# Fitting an antibody to a helical patch on a bacterial protein

A protein surface that mixes aromatic rings, small side chains and charges poses an awkward chemical problem. A binder gains by covering the greasy parts, but any charge it buries along the way loses its water and needs a partner. The surface here was a mostly helical patch on a possible transcriptional regulator from Actinomycetes, perhaps just one domain of that protein.

The target sequence: MGGPSGVSERAFTRRFLREVGVSPAAWRLRARLLAAIPMLRSQPVTRVASTLGYASPAAFSFAFSREFGMAPSAAGRREDTHR

The starting antibody Fv: VH: QVQLVQSGAEVKKPGSSVKVSCKASGGTFSSYIISWVRQAPGQGLEWMGWIMAGSGTTNYAQKFQGRVIITADESSNTAYMELNSLKSEDTAVYYCAKEPPPRRIGGFNDHYGGFAIWGQGTMVTVSS VL: DIVLTQTPLSLPVSLGDQASISCRSSQSLLDARGDTNLHWYLQKPGQSPKLLIYKVSNRFSGVPDRFSGSGSGTDFTLKISRVEAEDLGVYFCSQLLDEGTYTFGAGTKLELK

In silico complex, binder last:
């Protein structure tokens, strides 16, 4: 393996970007937002936001909606109201 | 190409309300987040709030909480900003604005974060 | 709320000068994606604001390369390498964080001496 902690953060980030197409931080954000989807089926938006470490329900709702194009409340209801 | 066209200038008395429209074209309105920003004469820009047009979800700046109502009508591709209990200090140009469409990068939306698309502005004058 | 402090509030220049405008944030503008959400606009008299720079240093489409942005942490700078007459007007910095709230600086008026 590499030196201290393995690899410099810049080198790791550049390699990650090249191979994955987004930064590690952007990837982690999407993973966190994806984890919210099953939680929203059984928990209120406020609890999901808190559990996932968002500063407020509004911050969570904004991030979720920008990523998925729908409100968190709709995402929980969408799984329950199949058409 | 996304465009935002606003309603015309208004003159209002203190204590009344104003409702400014912002008609969007050139994209999928239900995916838009439309912000309202005002500018008093000779002053800076002041963000008032936004609406997610598809869901109706809003977020308001604390200064305007309780006085501003932002709505959207998907059938007409139009967002509205209503400001109640007008005072002379509310005399300003009111803009609607939005970010450019996000880029898709690695399956993710990569948002610009800044407003590149602005309406032409609506002058609202509040005078006794 | 995040406060953005611009200096100077007025910047007199001659055409061809280099201009430098500062924006300081009361806290970090780093978002959960690892992006720094500091943006710059120009508002010419009688016009809507126009986006110049997004996320510190990225020129928006159609913006001349004489405009450049830089900074990190809480201190940010917009530079114009050679001021032209079309560059006159008021410059605003702005921010957007994960909370989905926007803030603008008070503005810097770039004007002829």
């Amino acid at each position: 393996m590499g030196g201290p902690s393995g690899v410099s953060e810049r080198a790791f980030t550049r390699r990650f970007l090249r191979e994955v197409g987004v930064s590690p931080a952007a990837w982690r954000l999407r993973a966190r937002l994806l984890a919210a989807i099953p939680m929203l089926r059984s928990q209120p938006v406020t609890r999901v936001a808190s559990t996932l470490g968002y500063a407020s329900p509004a911050a969570f709702s904004f991030a979720f909606s920008r990523e998925f194009g729908m409100a968190p409340s709709a995402a929980g209801r969408r799984e329950d109201t199949h058409r | 190409q996304v465009q935002l066209v606003q309603s015309g200038a208004e003159v209002k008395k203190p204590g009344s309300s104003v409702k400014v429209s912002c008609k969007a074209s050139g994209g999928t309105f239900s995916s838009y987040i439309i912000s309202w920003v005002r500018q008093a004469p000779g002053q800076g820009l002041e963000w008032m709030g936004w609406i997610m047009a598809g869901s109706g979800t809003t977020n308001y700046a604390q200064k305007f909480q309780g006085r501003v109502i932002i709505t959207a009508d998907e059938s007409s591709n139009t967002a509205y900003m209503e400001l109640n209990s007008l005072k002379s200090e509310d005399t300003a140009v009111y803009y609607c604005a939005k970010e450019p469409p996000p880029r898709r990068i690695g399956g993710f939306n990569d948002h610009y974060g800044g407003f590149a698309i602005w309406g032409q502005g609506t002058m609202v004058t509040v005078s006794s | 709320d995040i406060v953005l402090t611009q200096t100077p509030l007025s910047l007199p220049v001659s055409l061809g000068d280099q201009a430098s405008i500062s924006c300081r944030s009361s806290q970090s503008l780093l978002d959960a994606r690892g992006d720094t959400n500091l943006h710059w606009y120009l508002q010419k008299p009688g016009q809507s604001p126009k986006l110049l720079i997004y996320k510190v240093s990225n020129r928006f489409s159609g913006v001349p390369d004489r405009f450049s942005g830089s900074g990190s942490g809480t201190d940010f700078t917009l530079k114009i390498s050679r001021v032209e007459a079309e560059d006159l007007g008021v410059y605003f910095c702005s921010q957007l964080l994960d909370e989905g709230t926007y803030t603008f600086g008070a503005g810097t008026k770039l004007e002829l001496k």

HC and LC mark the antibody's heavy and light chains, numbered sequentially along each. All structures and outcomes were computed, so the effects on binding are predictions that no experiment has checked. In each round, a script made a pair of mutations in the parent, the best design so far.

Round 1. Glycine went in place of HC Ser55, which grazed target Ala71, and tyrosine in place of HC Asn109, which hydrogen-bonded to the backbone of target Arg66 and Glu67. The pair was predicted to be beneficial and was kept. Tyr109 lay against target Glu67 and Phe68, Gly55 brushed target Ser73, and HC Met52 picked up target Ala71. Covering more surface with a ring may have outweighed the lost hydrogen bonding.

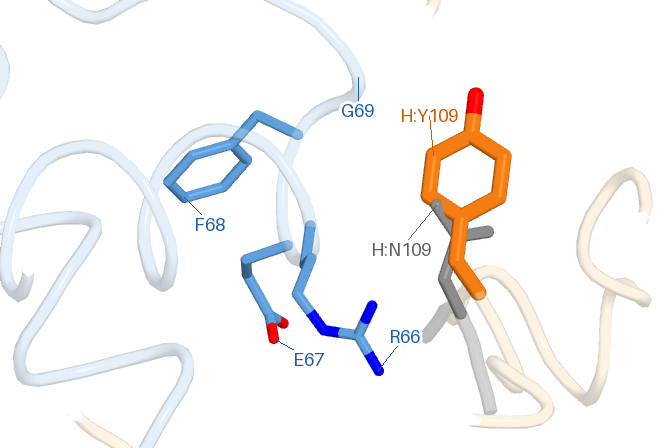
Tyrosine in place of HC Asn109 near target Arg66 to Gly69, with the old side chain gray, the new one orange and the target blue. Each close-up shows one of several predicted models, with close polar atoms joined by dashes; the discussion ignores those that don't recur across predictions.

Round 2. Threonine was put in place of HC Ile105, which skimmed target Gly21 and Val22, and aspartate in place of HC Tyr109, which rested on target Glu67 and Phe68. The modelled interaction got weaker. Thr105 still brushed Val22, but Asp109 held no steady contact. HC Gly107 also lost its backbone hydrogen bond to target Arg30, and HC Phe108 left target Ala26. A short acid probably suited the neighborhood of Glu67 poorly.

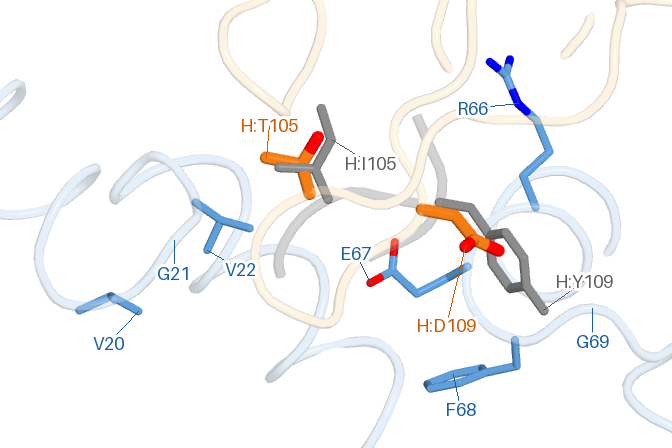
Threonine in place of HC Ile105 and aspartate in place of HC Tyr109, with target Val20 to Val22 and Arg66 to Gly69.

Round 3. This round tried aspartate in place of HC Glu99, the salt-bridge partner of target Arg66, and phenylalanine in place of LC Glu99, which grazed target Ala59. The variant was a poorer predicted binder. Phe99 packed against Ala59 and HC Thr57 gained target Ala58, but the salt bridge vanished. Aspartate, one carbon shorter than glutamate, apparently could not reach.

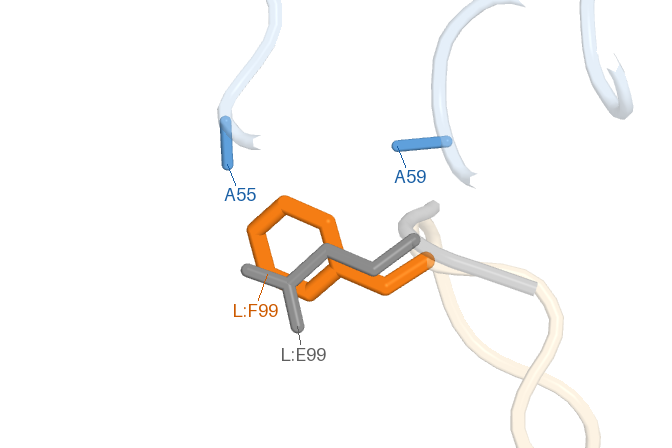
Phenylalanine in place of LC Glu99, beside target Ala55 and Ala59.

Round 4. Valine went in place of HC Ile33, which leaned on target Phe62, and proline in place of HC Glu99, which paired with target Arg66. The design ranked far worse, and its position on the target could not be predicted reliably. Proline removes the charge and constrains the backbone at the base of CDR-H3, either of which could have compounded the trimming of Ile33.

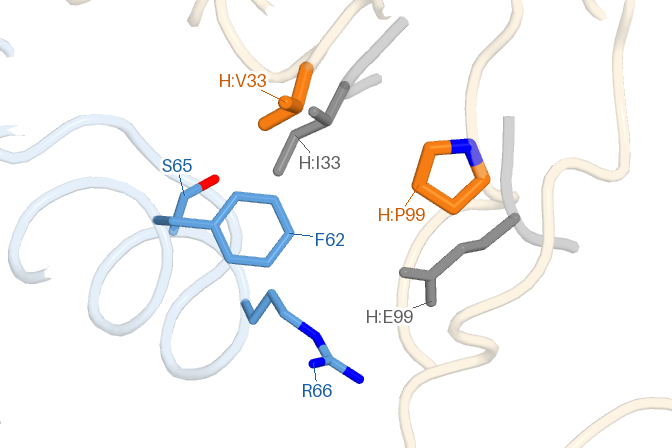
Valine in place of HC Ile33 and proline in place of HC Glu99, with target Phe62, Ser65 and Arg66.

Round 5. The mutations were asparagine in place of HC Ser31 and isoleucine in place of HC Thr57, residues that lightly touched target Gly69 and Ser61, respectively. A better predicted binder emerged and became the parent. Ile57 settled against target Ala58 and Ser61, while Asn31 only brushed target Gly69 and Met70. The larger hydrophobic side chain plausibly filled space over these small residues, although packing on target Ala26 and Leu29 was lost elsewhere.

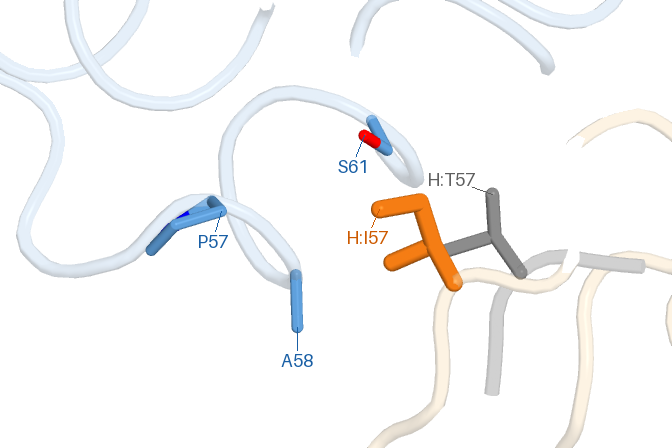
Isoleucine in place of HC Thr57, next to target Pro57, Ala58 and Ser61.

Round 6. Alanine was put in place of both HC Trp50, which covered target Ala58 and Phe62, and LC Asp98, which skimmed target Ala59 and Phe62. The predicted effect was strongly deleterious, and no trustworthy arrangement of the complex was found. The missing indole was the likelier cause, since a methyl group cannot cover the same nonpolar surface.

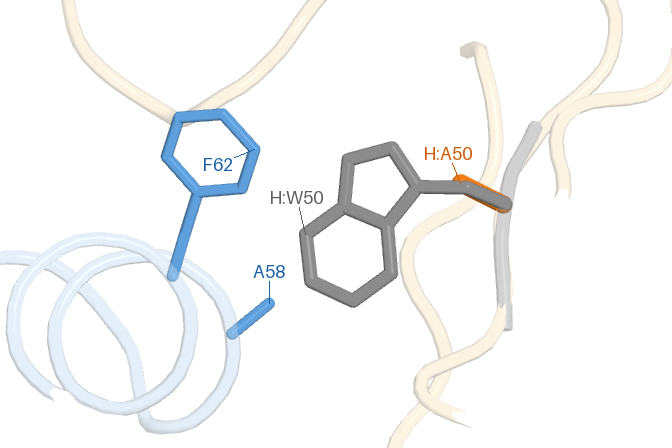
Alanine in place of HC Trp50 near target Ala58 and Phe62, with the variant laid onto the earlier design's pose.

Round 7. Glutamate went in place of HC Arg104, which had no steady contact, and arginine in place of HC Tyr109, by then resting on target Phe68 and Gly69. The pair was predicted to be neutral, so the parent stayed. Glu104 also found no partner, Arg109 covered the same residues as tyrosine, and packing on target Ala26 and Leu29 returned. Reach may matter more than aromaticity at position 109.

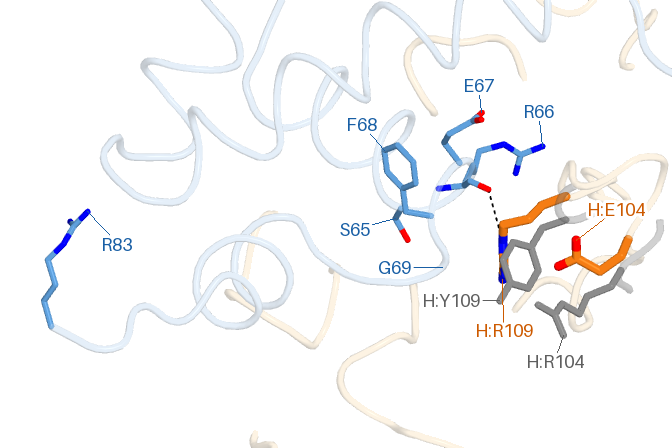
Glutamate in place of HC Arg104 and arginine in place of HC Tyr109, with target Ser65 to Gly69 and Arg83.

Round 8. Next came valine in place of HC Ile57, which sat on target Ala58 and Ser61, and aspartate in place of HC Tyr109, which sat on target Phe68 and Gly69. This design ranked worse. Val57 merely grazed Ser61, and Asp109 only skimmed target Arg66 and Glu67. Both side chains were probably too short to preserve the packing.

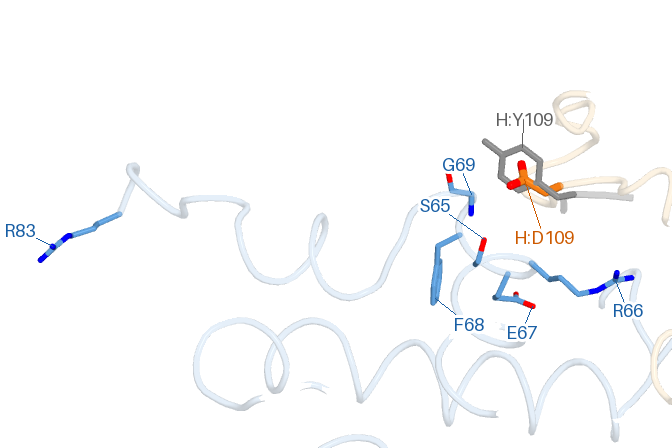
Aspartate in place of HC Tyr109, with target Ser65 to Gly69 and Arg83.

Round 9. Asparagine was tried in place of HC Gly54, which brushed target Ala71 and Ser73, and aspartate in place of LC Arg33, which formed a salt bridge with target Glu67. The modelled interaction weakened, and the antibody shifted. Asp33 now lay on target Arg30 and paired with target Arg32, while Asn54 grazed target Gly69. HC Trp50 lost target Ala58, and HC Met52 traded target Ser61 and Ala71 for Arg66. The new contacts apparently did not repay those losses.

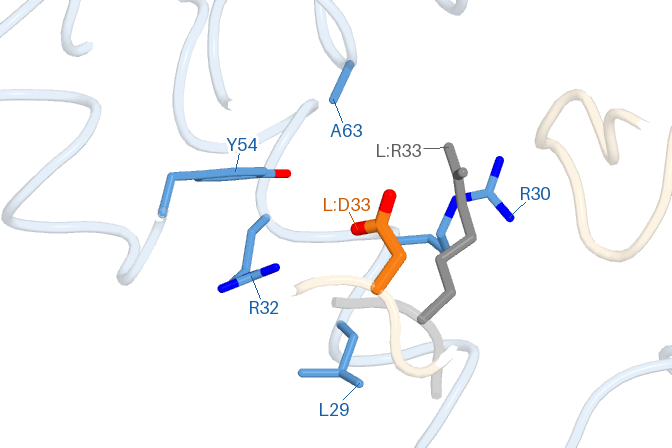
Aspartate in place of LC Arg33 near target Leu29, Arg30 and Arg32, with the old binder laid onto the new pose.

Round 10. Serine went in place of LC Ala32, which skimmed target Ala25, Ala26 and Leu29, and threonine in place of LC Leu97, which skimmed target Phe62. The variant ranked better and became the parent. Both new residues remained on the fringe, but HC Phe108 regained Ala26, and LC Arg33 recovered its packing on Leu29 and its backbone hydrogen bond to target Ser23. Any benefit was probably indirect, perhaps through better-seated loops.

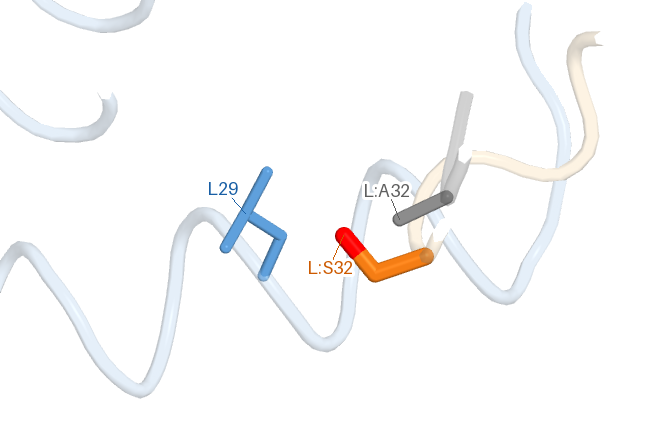
Serine in place of LC Ala32, beside target Leu29.

Round 11. The script put serine in place of HC Gly54, lightly touching target Ala71 and Ser73, and tyrosine in place of LC Glu99, by then packed against target Ala59. Together they were predicted to be deleterious. Ser54 and the backbone of HC Gly55 hydrogen-bonded to Ser73, and Tyr99 kept Ala59, though HC Phe108 lost target Ala26. These contacts do not readily explain the decline.

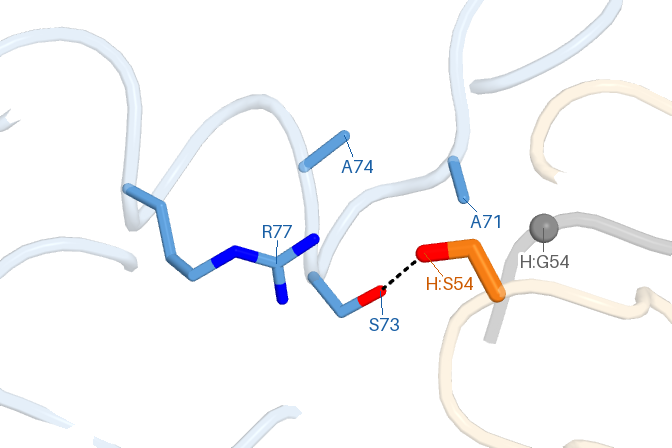
Serine in place of HC Gly54, with target Ala71, Ser73, Ala74 and Arg77.

Round 12. Glycine went in place of HC Met52, which stretched across target Ser61, Ser65 and Ala71, and asparagine in place of HC Gly54, which grazed target Ala71 and Ser73. The result was a far poorer predicted binder. Gly52 made no lasting contact, and Asn54 only brushed target Met70 and Ala71. Removing methionine's long, flexible side chain likely left a gap in the interface.

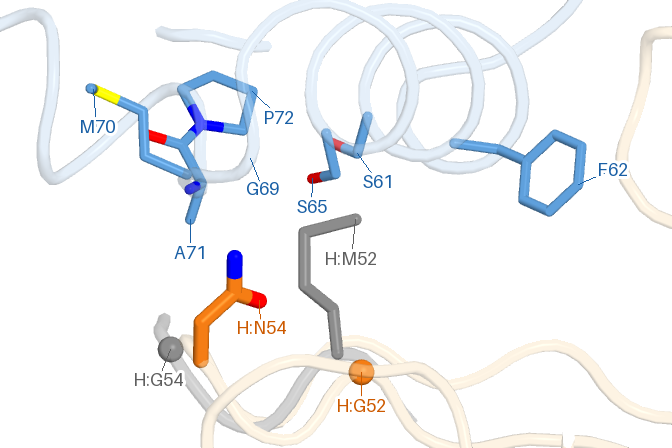
Glycine in place of HC Met52 and asparagine in place of HC Gly54, with target Ser61, Ser65, Met70 and Ala71.

Round 13. Serine returned in place of HC Gly55, which brushed target Ser73, along with isoleucine in place of HC Phe108, which nestled among target Val22, Ala26, Trp27 and Arg30. The modelled interaction got much weaker. Ser55 grazed target Ala71 and Ser73, while Ile108 kept Val22 and Arg30 but lost Ala26 and Trp27. A branched side chain probably could not fill the space as a flat ring had.

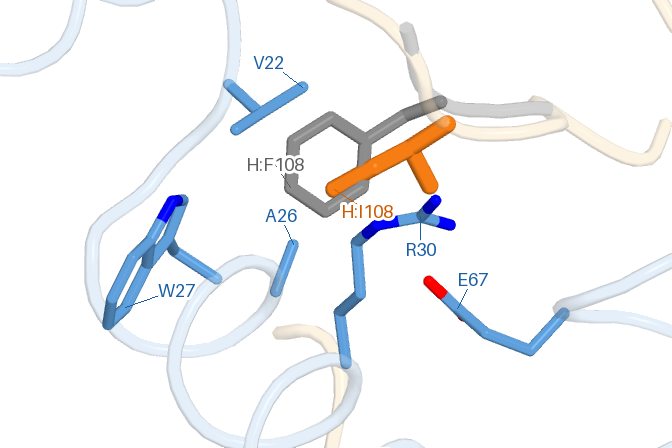
Isoleucine in place of HC Phe108, among target Val22, Ala26, Trp27 and Arg30.

Round 14. Lysine was put in place of LC Arg33, which engaged target Ser23, Leu29 and Glu67, and arginine in place of LC Gly34, which skimmed target Ala25. The design ranked about level with the parent, which was retained. Lys33 lost the hydrogen bond to Ser23 but kept the Leu29 packing and Glu67 salt bridge, and Arg34 found no steady partner. Either long, positive side chain seemed adequate at position 33.

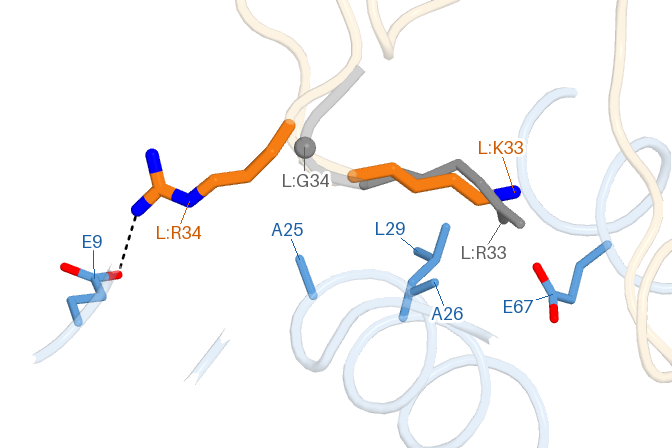
Lysine in place of LC Arg33 and arginine in place of LC Gly34, with target Ala25, Leu29 and Glu67.

Round 15. Serine went in place of LC Arg33, with its hold on target Ser23, Leu29 and Glu67, and valine in place of LC Thr97, which grazed target Phe62. The prediction was a poorer binder. Val97 touched Phe62 just as lightly, while Ser33 gave up arginine's contacts for target Ala26. Serine presumably lacked the length and charge that lysine had preserved.

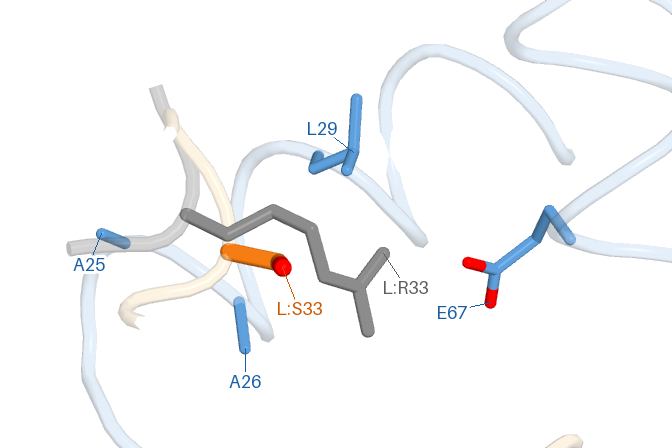
Serine in place of LC Arg33, with target Ala25, Ala26, Leu29 and Glu67.

Round 16. This round placed glutamine in place of HC Gly55, which brushed target Ser73, and valine in place of HC Glu99, the partner of target Arg66. The variant ranked worse. Gln55 hydrogen-bonded to target Ser61 and the Ser73 backbone and lay along Ala71 to Ser73, but Val99 made no steady contact. Arg66 paired with LC Asp31 instead, close to the like charge of LC Arg33. Losing the original salt bridge, along with some packing elsewhere, probably outweighed glutamine's gains.

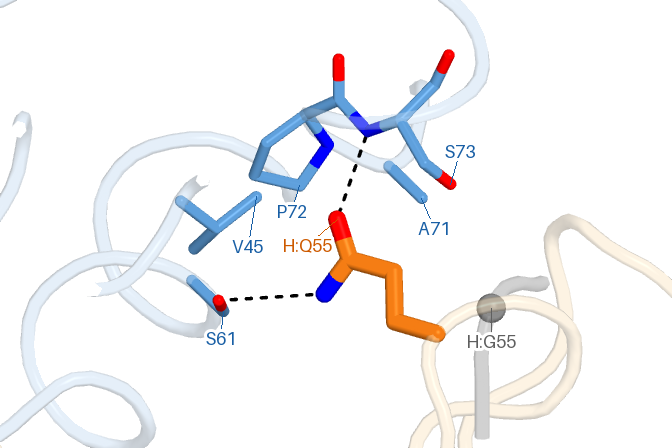
Glutamine in place of HC Gly55, with target Ser61, Ala71, Pro72 and Ser73.

Round 17. Alanine was tried in place of HC Ile33, which leaned on target Phe62, and tyrosine in place of HC Phe108, which sat among target Val22, Ala26, Trp27 and Arg30. The pair was predicted to be deleterious. Ala33 fell out of contact and Tyr108 lost Ala26 and Trp27, although HC Asn31 gained a backbone hydrogen bond to target Ser65. The added hydroxyl may have displaced the ring, but the shortened residue 33 could equally have been responsible.

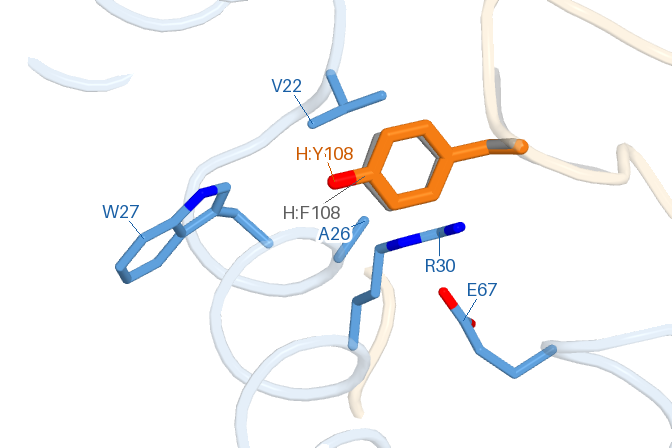
Tyrosine in place of HC Phe108, among target Val22, Ala26, Trp27 and Arg30.

The best design overall came from round 10 and was a far better predicted binder than the start, with moderate confidence in its modelled interface. It carried HC Asn31, Gly55, Ile57 and Tyr109, plus LC Ser32 and Thr97.

Its sequence: VH: QVQLVQSGAEVKKPGSSVKVSCKASGGTFSNYIISWVRQAPGQGLEWMGWIMAGGGITNYAQKFQGRVIITADESSNTAYMELNSLKSEDTAVYYCAKEPPPRRIGGFYDHYGGFAIWGQGTMVTVSS VL: DIVLTQTPLSLPVSLGDQASISCRSSQSLLDSRGDTNLHWYLQKPGQSPKLLIYKVSNRFSGVPDRFSGSGSGTDFTLKISRVEAEDLGVYFCSQLTDEGTYTFGAGTKLELK

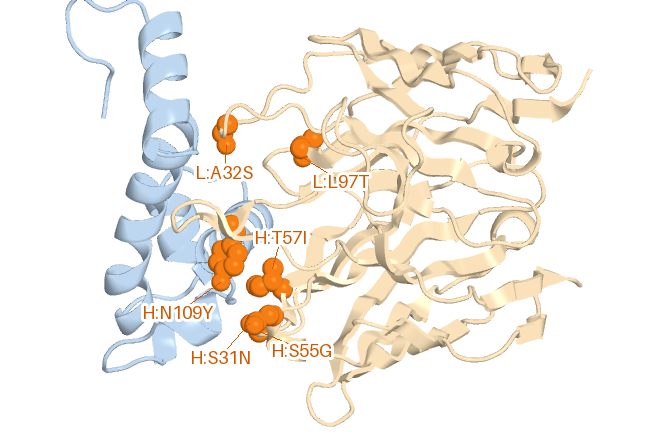
The final complex, with the target pale blue, the binder pale orange and the side chains that differ from the start as orange spheres.

Because the mutations came in pairs, preferences at single positions remain inferences. The predictions favor broad nonpolar cover on the target helix running from Ala58 to Ser65. HC Trp50, HC Ile33 and LC Leu96 surrounded target Phe62, while HC Met52 and Ile57 covered the small residues nearby. They also favor phenylalanine at HC 108, against target Val22, Ala26, Trp27 and Arg30, and a large side chain such as tyrosine or arginine at HC 109, over target Phe68 and Gly69.

For the charges, the predictions favor partners with enough reach: glutamate at HC 99 for target Arg66, which HC His111 also held, and arginine or lysine at LC 33 for target Glu67. They lean toward keeping glycine at HC 54 and 55, on weaker evidence. The changes they disfavor are shrinking the main packing residues, putting aspartate at HC 109, and giving up either salt bridge, even in exchange for new contacts elsewhere.